# Fitting an antibody to a HEAT repeat protein

The target, a HEAT repeat domain-containing protein from Streptomyces rochei: ERWPDREDAYTTVLDTARNPNTNDDTRDVAVRVLAERWPDREDAYTTVLDTARNPNTNDDTRDVAVQALGEWWSDREDAYTTVLDIARNPNTNDDTRTAAVRALGEQWPDREDTYTTVLDIARNPNAASRGFAMHVLGDRWPDRE

The starting antibody Fv: VH: EVQLQESGPSLVKPSQTLSLTCSVTGDSADRLLISWIRKFPGNKLEYMGYISRTGIPFYHPSLKSRISITRDTSKNQHYLQLSSVTTEDTATYYCANFPQEYWGEGTLVTVSA VL: DIVLTQSPATLSVTPGDSVSLSCRASQSVRLFLHWYQQKSHESPRLLIKYASMLESGIPSRFSGSGSGTDFTLSINSVETEDFGMYFCQQVGYNPWTFGGGTKLEIK

The two are predicted to dock like this:
């Protein structure tokens, strides 16, 4: 009964995350579960990475993907650059930018590009994420300017 | 197949630092991310934080000034330190994997003069 | 912090009864809600994850439903081993938070 339950479970969750007809809330769970259960599977990583990178992905699902990249794949350079690019892209919506800034501050505070990116957002008087970026600056870099 | 076990002193005096160790054994123990949770008298549970794959801790905001979560990946041991304790820190302390499928047995820590 | 309010605080039932336990969130947590059972002198046991996904090894008399702010744990035909504390936990937004618990006790 356990065989092949785990592989069947994996392929089911993977297909759920990838299927464009999947309900948004269900896809959110599928993306989260891929990272939690199968962080060592390359297809799980690339599915979550592609979800975060696709600007047509529902905002809540992108938030889940961005957080999962930081929580489970913070050692992957393309996970970092993906989240960094989301935070920097002027076309990123305000909620997704806030999720990216949060992930950067929580998971990559020691990278200089993280600091400069969060600082630039905090200095932009028109950025909706400015207040949150200022909070992250004070939290992670209290001794810097 | 995965086992988590908390260890440390059961009695700590006010103003001292509470120090606990979570030892993780079993298959894939080196891959688990570990969270700390405590249960107060009266059945209130509080998620305290975890440490990321690259060693960056996340802390509950209310604990941030007093908490340290660290690890030794070579020993599969995780450490909780909570400074300046008061009687309000009396609780059963648990380690659990992130996202809390496996829990340690818990250890009661009493803060009393 | 997202506050989870569990009701009732205590539920007294006879084995064989069916019960529903409520967990309400102060803001939407979508489907990111887990349910735990904790018996005296034991660690919490994960029952339901993501609102409705029954954890492996948990009897099918347990089920979960809900989304957003309103969630229900149901136990069909309570058995004597089911008495104890039940907690919900939201895992959608940091910091993760737990509800205050419902005590299920024998009448």
């Amino acid at each position: 009964e356990r065989w092949p339950d785990r592989e069947d479970a994996y392929t089911t969750v993977l297909d759920t995350a990838r299927n464009p007809n999947t309900n948004d809330d269900t896809r959110d769970v599928a993306v989260r579960v891929l990272a939690e259960r199968w962080p060592d599977r390359e297809d799980a990583y690339t599915t979550v990475l592609d979800t975060a990178r696709n600007p047509n992905t529902n905002d809540d699902t992108r938030d889940v993907a961005v957080q999962a990249l930081g929580e489970w794949w913070s050692d992957r350079e393309d996970a970092y650059t993906t989240v960094l690019d989301i935070a920097r892209n002027p076309n990123t919506n305000d909620d997704t930018r806030t999720a990216a800034v949060r992930a950067l501050g929580e998971q990559w505070p020691d990278r200089e590009d993280t600091y400069t990116t969060v600082l630039d957002i905090a200095r932009n008087p028109n950025a909706a994420s400015r207040g949150f970026a200022m909070h992250v600056l004070g939290d992670r870099w209290p001794d810097r300017e | 197949e995965v086992q988590l076990q908390e260890s440390g002193p059961s009695l700590v005096k006010p103003s001292q630092t509470l120090s606990l160790t979570c030892s993780v054994t079993g298959d894939s123990a080196d891959r688990l991310l570990i969270s700390w949770i405590r249960k107060f008298p009266g059945n209130k549970l509080e998620y305290m934080g975890y440490i990321s794959r690259t060693g960056i801790p996340f802390y509950h905001p209310s604990l941030k000034s007093r908490i340290s979560i660290t690890r030794d990946t070579s020993k599969n041991q995780h450490y909780l330190q909570l400074s300046s304790v008061t009687t309000e820190d009396t609780a059963t302390y648990y380690c659990a994997n992130f996202p809390q499928e496996y829990w340690g047995e818990g250890t009661l820590v009493t803060v009393s003069a | 912090d997202i506050v989870l309010t569990q009701s009732p605080a205590t539920l007294s039932v006879t084995p064989g009864d069916s019960v529903s336990l409520s967990c309400r969130a102060s803001q939407s947590v979508r489907l990111f809600l887990h349910w735990y059972q904790q018996k005296s002198h034991e660690s919490p046991r994960l029952l339901i994850k993501y609102a409705s996904m029954l954890e492996s090894g948990i009897p099918s008399r347990f089920s979960g439903s809900g989304s957003g702010t309103d969630f229900t744990l149901s136990i069909n035909s309570v058995e004597t081993e089911d008495f104890g504390m039940y907690f919900c936990q939201q895992v959608g937004y940091n910091p993760w938070t737990f509800g205050g618990g419902t005590k299920l006790e024998i009448k």

The site is largely helical and rich in acidic side chains, with hydrophobic surface at target Val29, Val33 and Trp72. Antibody residues are marked VH or VL, and numbering runs sequentially along each chain. All structures here, and every gain, loss or tie in binding, are computational estimates rather than measurements.

## CDR-L3 and the aromatic contacts

Problem: Does VL Gly92 to Leu hurt the antibody's binding?

Solution: No, it is predicted to help, and the variant becomes the working design. Glycine only grazes target Arg32, and leucine only grazes target Arg32 and Gln67, so direct contacts explain little. The benefit may be indirect: among other shifts, neighbouring VL Tyr93 gains a hydrogen bond to target Asp63.

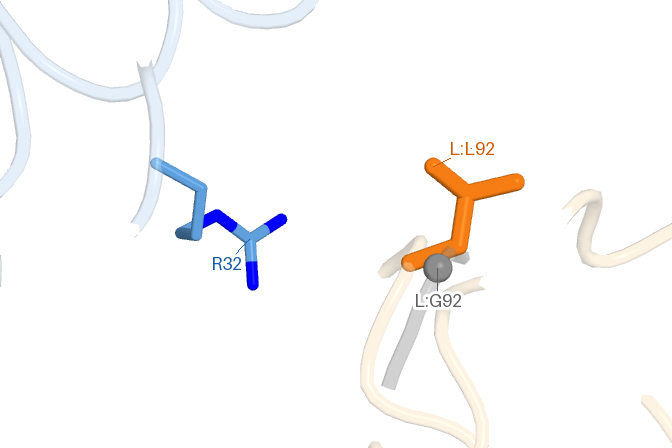
VL Gly92 to Leu beside target Arg32, with the old residue gray, the new orange and the target blue. The close-ups each come from a single predicted structure, whose polar contacts are dashed; the discussion ignores those that don't recur across predictions.

Problem: How's binding affected by VH Tyr50 to Ser together with VH Phe98 to Tyr?

Solution: It isn't, really, in the prediction, so the working design stands. Serine gives up a hydrogen bond to target Gln107. The new tyrosine stays against target Trp72 and adds hydrogen bonds to target Arg32 and Glu36. Loss and gain may cancel.

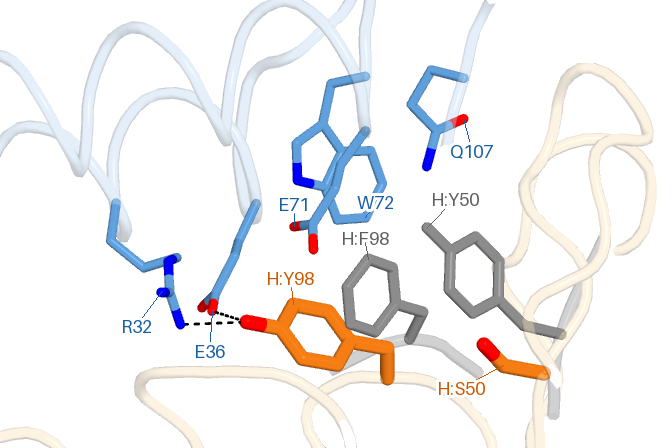
VH Tyr50 to Ser and VH Phe98 to Tyr, with target Arg32, Glu36, Trp72 and Gln107.

Problem: Would you expect VH Glu101 to Val plus VL Tyr50 to Glu to destabilise the complex?

Solution: Yes, the modelled complex is likely destabilised, and both are dropped. Valine forfeits salt bridges to target Arg2 and Arg37. VL Tyr50 lies against target Val29, Arg32 and Val33 and hydrogen-bonds to target Glu36; its replacement keeps only the Val29 contact and brings negative charge near that glutamate. Either mutation could be responsible.

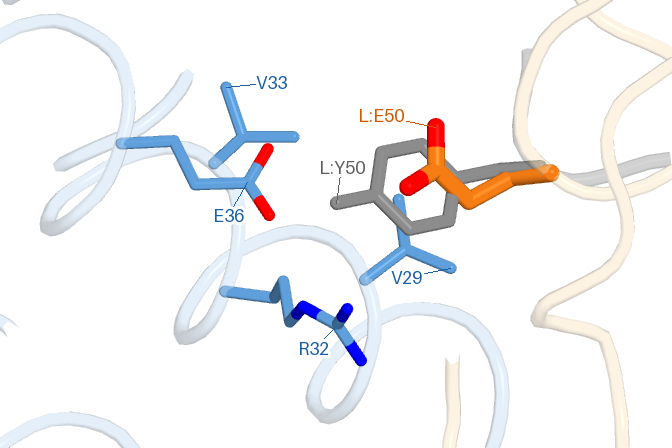
VL Tyr50 to Glu, with target Val29, Arg32, Val33 and Glu36.

Problem: Is the VL Tyr50 to Lys variant going to bind the target worse?

Solution: Yes, far worse by prediction, so tyrosine stays. Lysine might seem a natural partner for target Glu36, yet the variant cannot be placed reliably on the target. The ring's broad packing surface probably matters more here than a complementary charge.

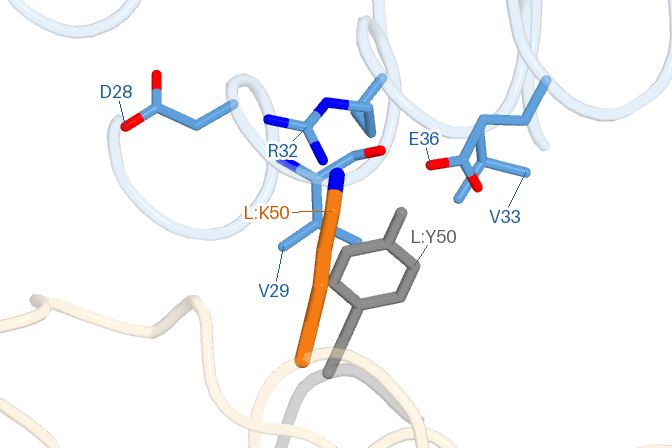
VL Tyr50 to Lys, overlaid on the earlier design's pose, with target Val29, Arg32, Val33 and Glu36.

## CDR-L1 and the surroundings of target Trp72

Problem: Any binding penalty from VL Leu31 to Val?

Solution: None is predicted, and no bonus either, so leucine remains. The shorter valine still meets target Asp25 but no longer reaches target Val29, which suggests that this particular contact is dispensable.

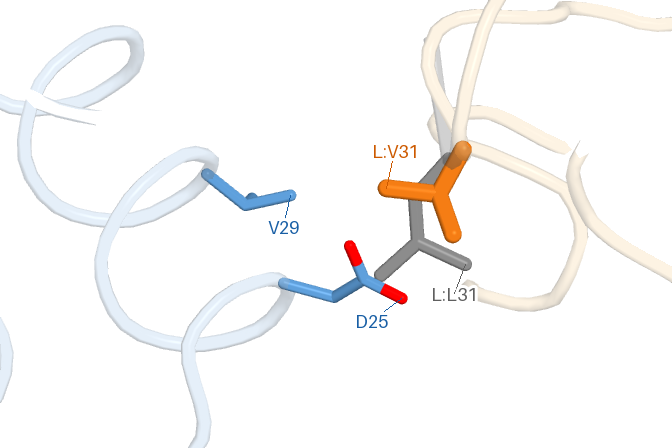
VL Leu31 to Val, with target Asp25 and Val29.

Problem: Does VH Arg53 to Trp hurt binding?

Solution: Yes, it hurts predicted binding badly and is discarded. Arginine forms a salt bridge with target Asp40 while resting against target Trp72. With tryptophan, no dependable binding arrangement emerges. A bulky, neutral ring cannot replace the charge pair, which may explain the loss.

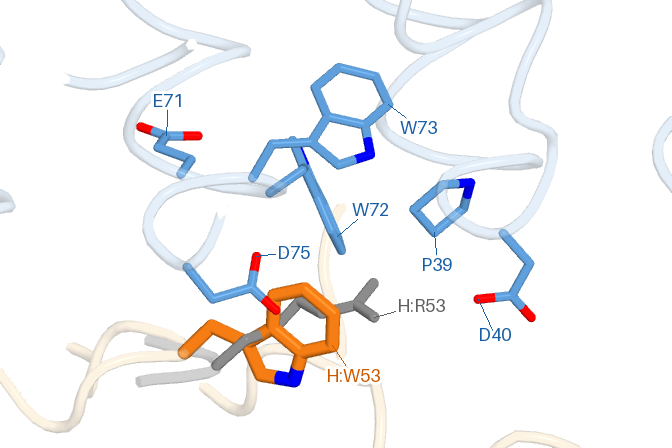
VH Arg53 to Trp, with target Pro39, Asp40 and Trp72.

Problem: How's binding affected by VH Arg53 to Tyr with VH Phe98 to Met?

Solution: Very negatively, as computed, and neither is kept. Both new side chains still touch target Trp72, but the salt bridge to target Asp40 disappears. Given the previous trial, losing arginine is the likelier cause, although methionine is not tested alone.

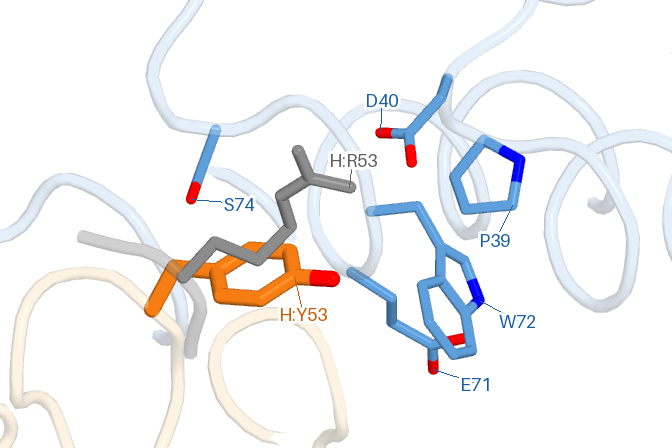
VH Arg53 to Tyr, with target Pro39, Asp40 and Trp72.

Problem: Would you expect VH Phe98 to Leu to destabilise the complex?

Solution: No, predicted stability stays about the same, as does the working design. Leucine only brushes target Trp72, where phenylalanine packs against it, and VL Asn94 gains a hydrogen bond to target Glu106. An aromatic ring seems optional here.

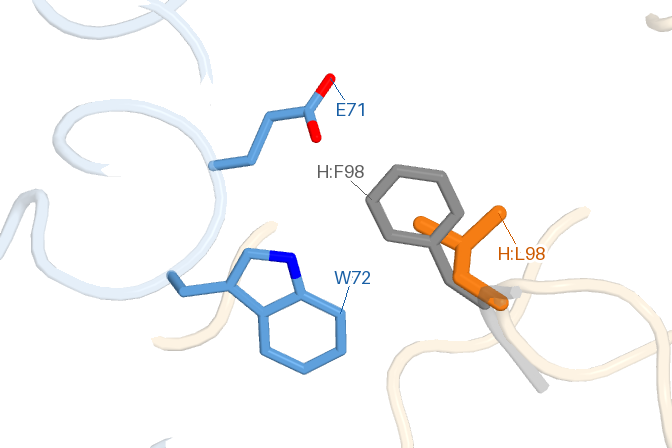
VH Phe98 to Leu, with target Glu71 and Trp72.

## CDR-H2 and CDR-L2

Problem: Is the variant with VH Tyr50 to Leu and VL Tyr50 to Leu going to bind worse?

Solution: Yes, it is predicted to bind far worse, and both tyrosines stay. Its placement is too uncertain to read contacts from, but leucines cannot supply the tyrosines' hydrogen bonds to target Gln107 and Glu36. Earlier trials cast more suspicion on the VL mutation, without settling the matter.

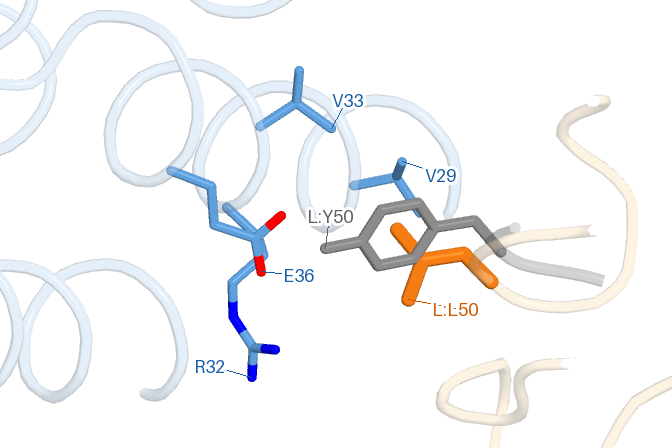
VL Tyr50 to Leu, overlaid on the earlier design's pose, with target Val29, Arg32, Val33 and Glu36.

Problem: Any binding penalty from VH Ser52 to Gln?

Solution: None, and no computed bonus either, so serine is retained. Serine hardly reaches target Ser74 and Gln107, whereas the longer glutamine hydrogen-bonds to both. However, VH Arg53, VH Thr54 and VH Ile56 each lose a contact, perhaps offsetting the gain.

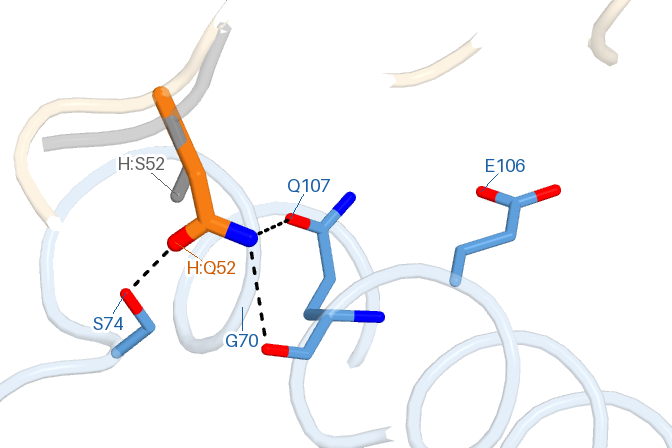
VH Ser52 to Gln, with target Ser74 and Gln107.

## The acidic patch facing VL

Problem: Does VL Tyr93 to Arg hurt binding?

Solution: No, it helps in the prediction and joins the working design. A hydrogen bond to target Asp63 becomes a salt bridge. Arginine also keeps tyrosine's contact with target Arg102, so the new attraction apparently outweighs having two positive charges close together.

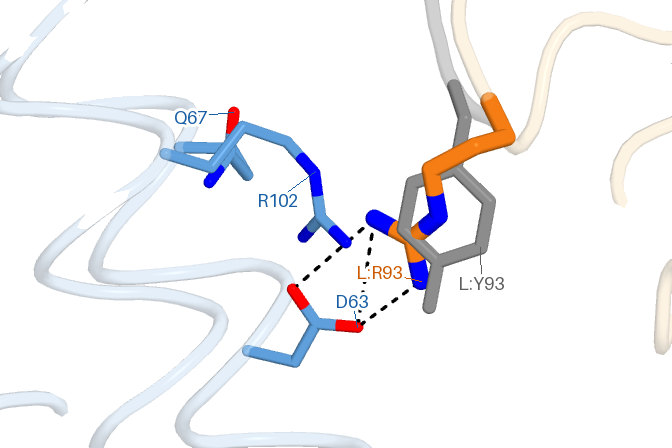
VL Tyr93 to Arg, with target Asp63, Gln67 and Arg102.

Problem: How's binding affected by VL Arg30 to Ser?

Solution: Negatively, by a large predicted margin, so arginine stays. Salt bridges to target Asp28 and Asp60 give way to a hydrogen bond with target Asp25, and VL Arg93 loses its bridge to target Asp63. This acidic cluster seems to need a long, positive side chain.

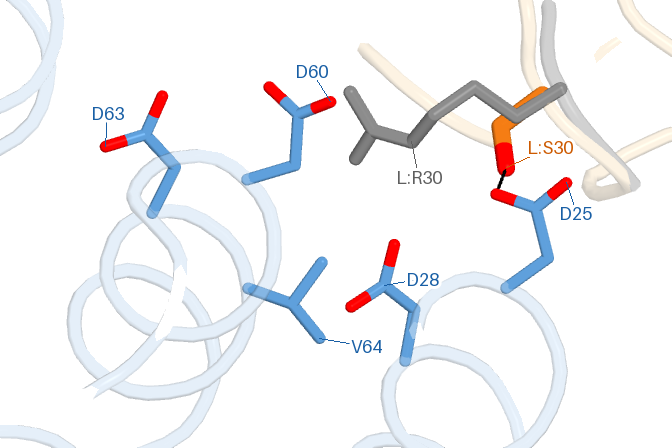
VL Arg30 to Ser, with target Asp25, Asp28, Asp60 and Asp63.

## The VH loops

Problem: Would you expect VH Ser52 to Gln plus VH Ile56 to Val to destabilise the complex?

Solution: No, modelled stability is essentially unchanged, and the pair is left behind. Glutamine again hydrogen-bonds to target Ser74 and Gln107, while valine preserves isoleucine's contact with target Pro109. The added bonds may merely repay the cost of taking polar groups out of water.

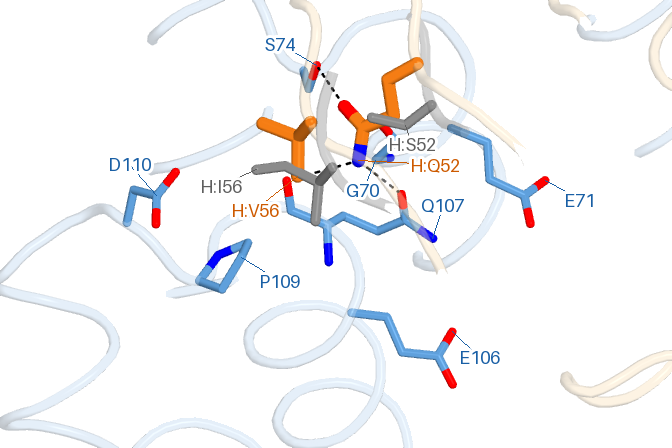
VH Ser52 to Gln and VH Ile56 to Val, with target Ser74, Gln107 and Pro109.

Problem: Is the variant with VH Leu33 to Gln and VH Phe98 to Tyr going to bind worse?

Solution: No, better by prediction, and both enter the working design. Each position still contacts target Trp72, and tyrosine now lies against target Glu71 and hydrogen-bonds to it. VH Arg53 also gains a hydrogen bond to the backbone of target Trp72. Neither mutation earns the credit alone, especially as the same tyrosine appears earlier in a neutral pair.

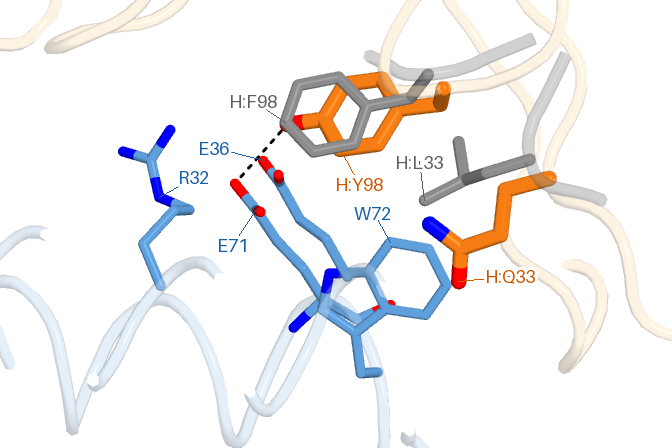
VH Leu33 to Gln and VH Phe98 to Tyr, with target Glu71 and Trp72.

Problem: Any binding penalty from VH Tyr98 to Arg?

Solution: None is expected, nor any bonus, so tyrosine remains. Arginine makes a salt bridge with target Glu71 but gives up the ring's packing against target Glu71 and Trp72, seemingly an even trade.

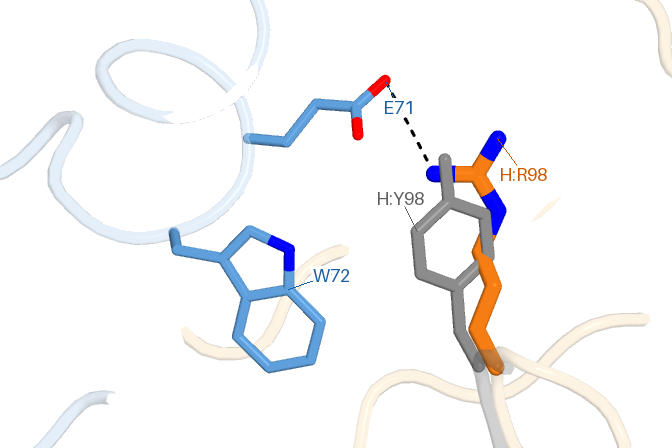
VH Tyr98 to Arg, with target Glu71 and Trp72.

## The whole interface

The best design carries VL Gly92 to Leu, VL Tyr93 to Arg, VH Leu33 to Gln and VH Phe98 to Tyr, and is predicted to bind far better than the starting antibody.

Its sequence: VH: EVQLQESGPSLVKPSQTLSLTCSVTGDSADRLQISWIRKFPGNKLEYMGYISRTGIPFYHPSLKSRISITRDTSKNQHYLQLSSVTTEDTATYYCANYPQEYWGEGTLVTVSA VL: DIVLTQSPATLSVTPGDSVSLSCRASQSVRLFLHWYQQKSHESPRLLIKYASMLESGIPSRFSGSGSGTDFTLSINSVETEDFGMYFCQQVLRNPWTFGGGTKLEIK

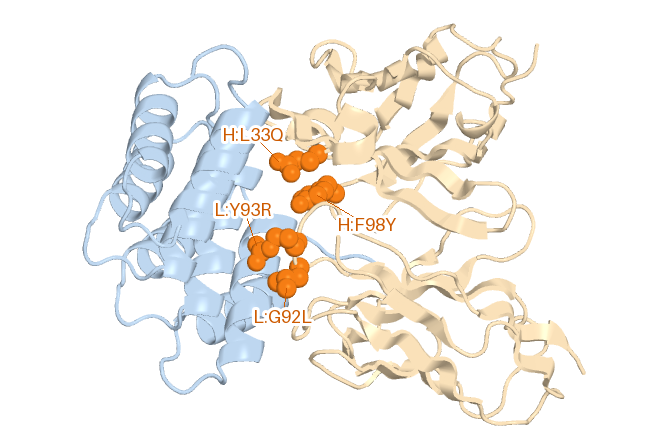
The final complex, with the target pale blue, the antibody pale orange and the mutated side chains as orange spheres.

The predictions favor arginines facing the target's aspartates: VL Arg30 at target Asp28 and Asp60, VL Arg93 at target Asp63, and VH Arg53 at target Asp40. They also favor VL Tyr50, whose ring covers target Val29, Arg32 and Val33 while its hydroxyl reaches target Glu36. VL Leu92 is preferred over glycine, and VH Gln33 with VH Tyr98 is favored as a pair beside target Trp72, though VH position 98 accepts varied side chains.

Shortening VL Leu31 or adding hydrogen bonds from VH position 52 brings no predicted gain. The changes to avoid are an aromatic in place of VH Arg53, a small neutral residue in place of VL Arg30, and a charge of either sign in place of VL Tyr50.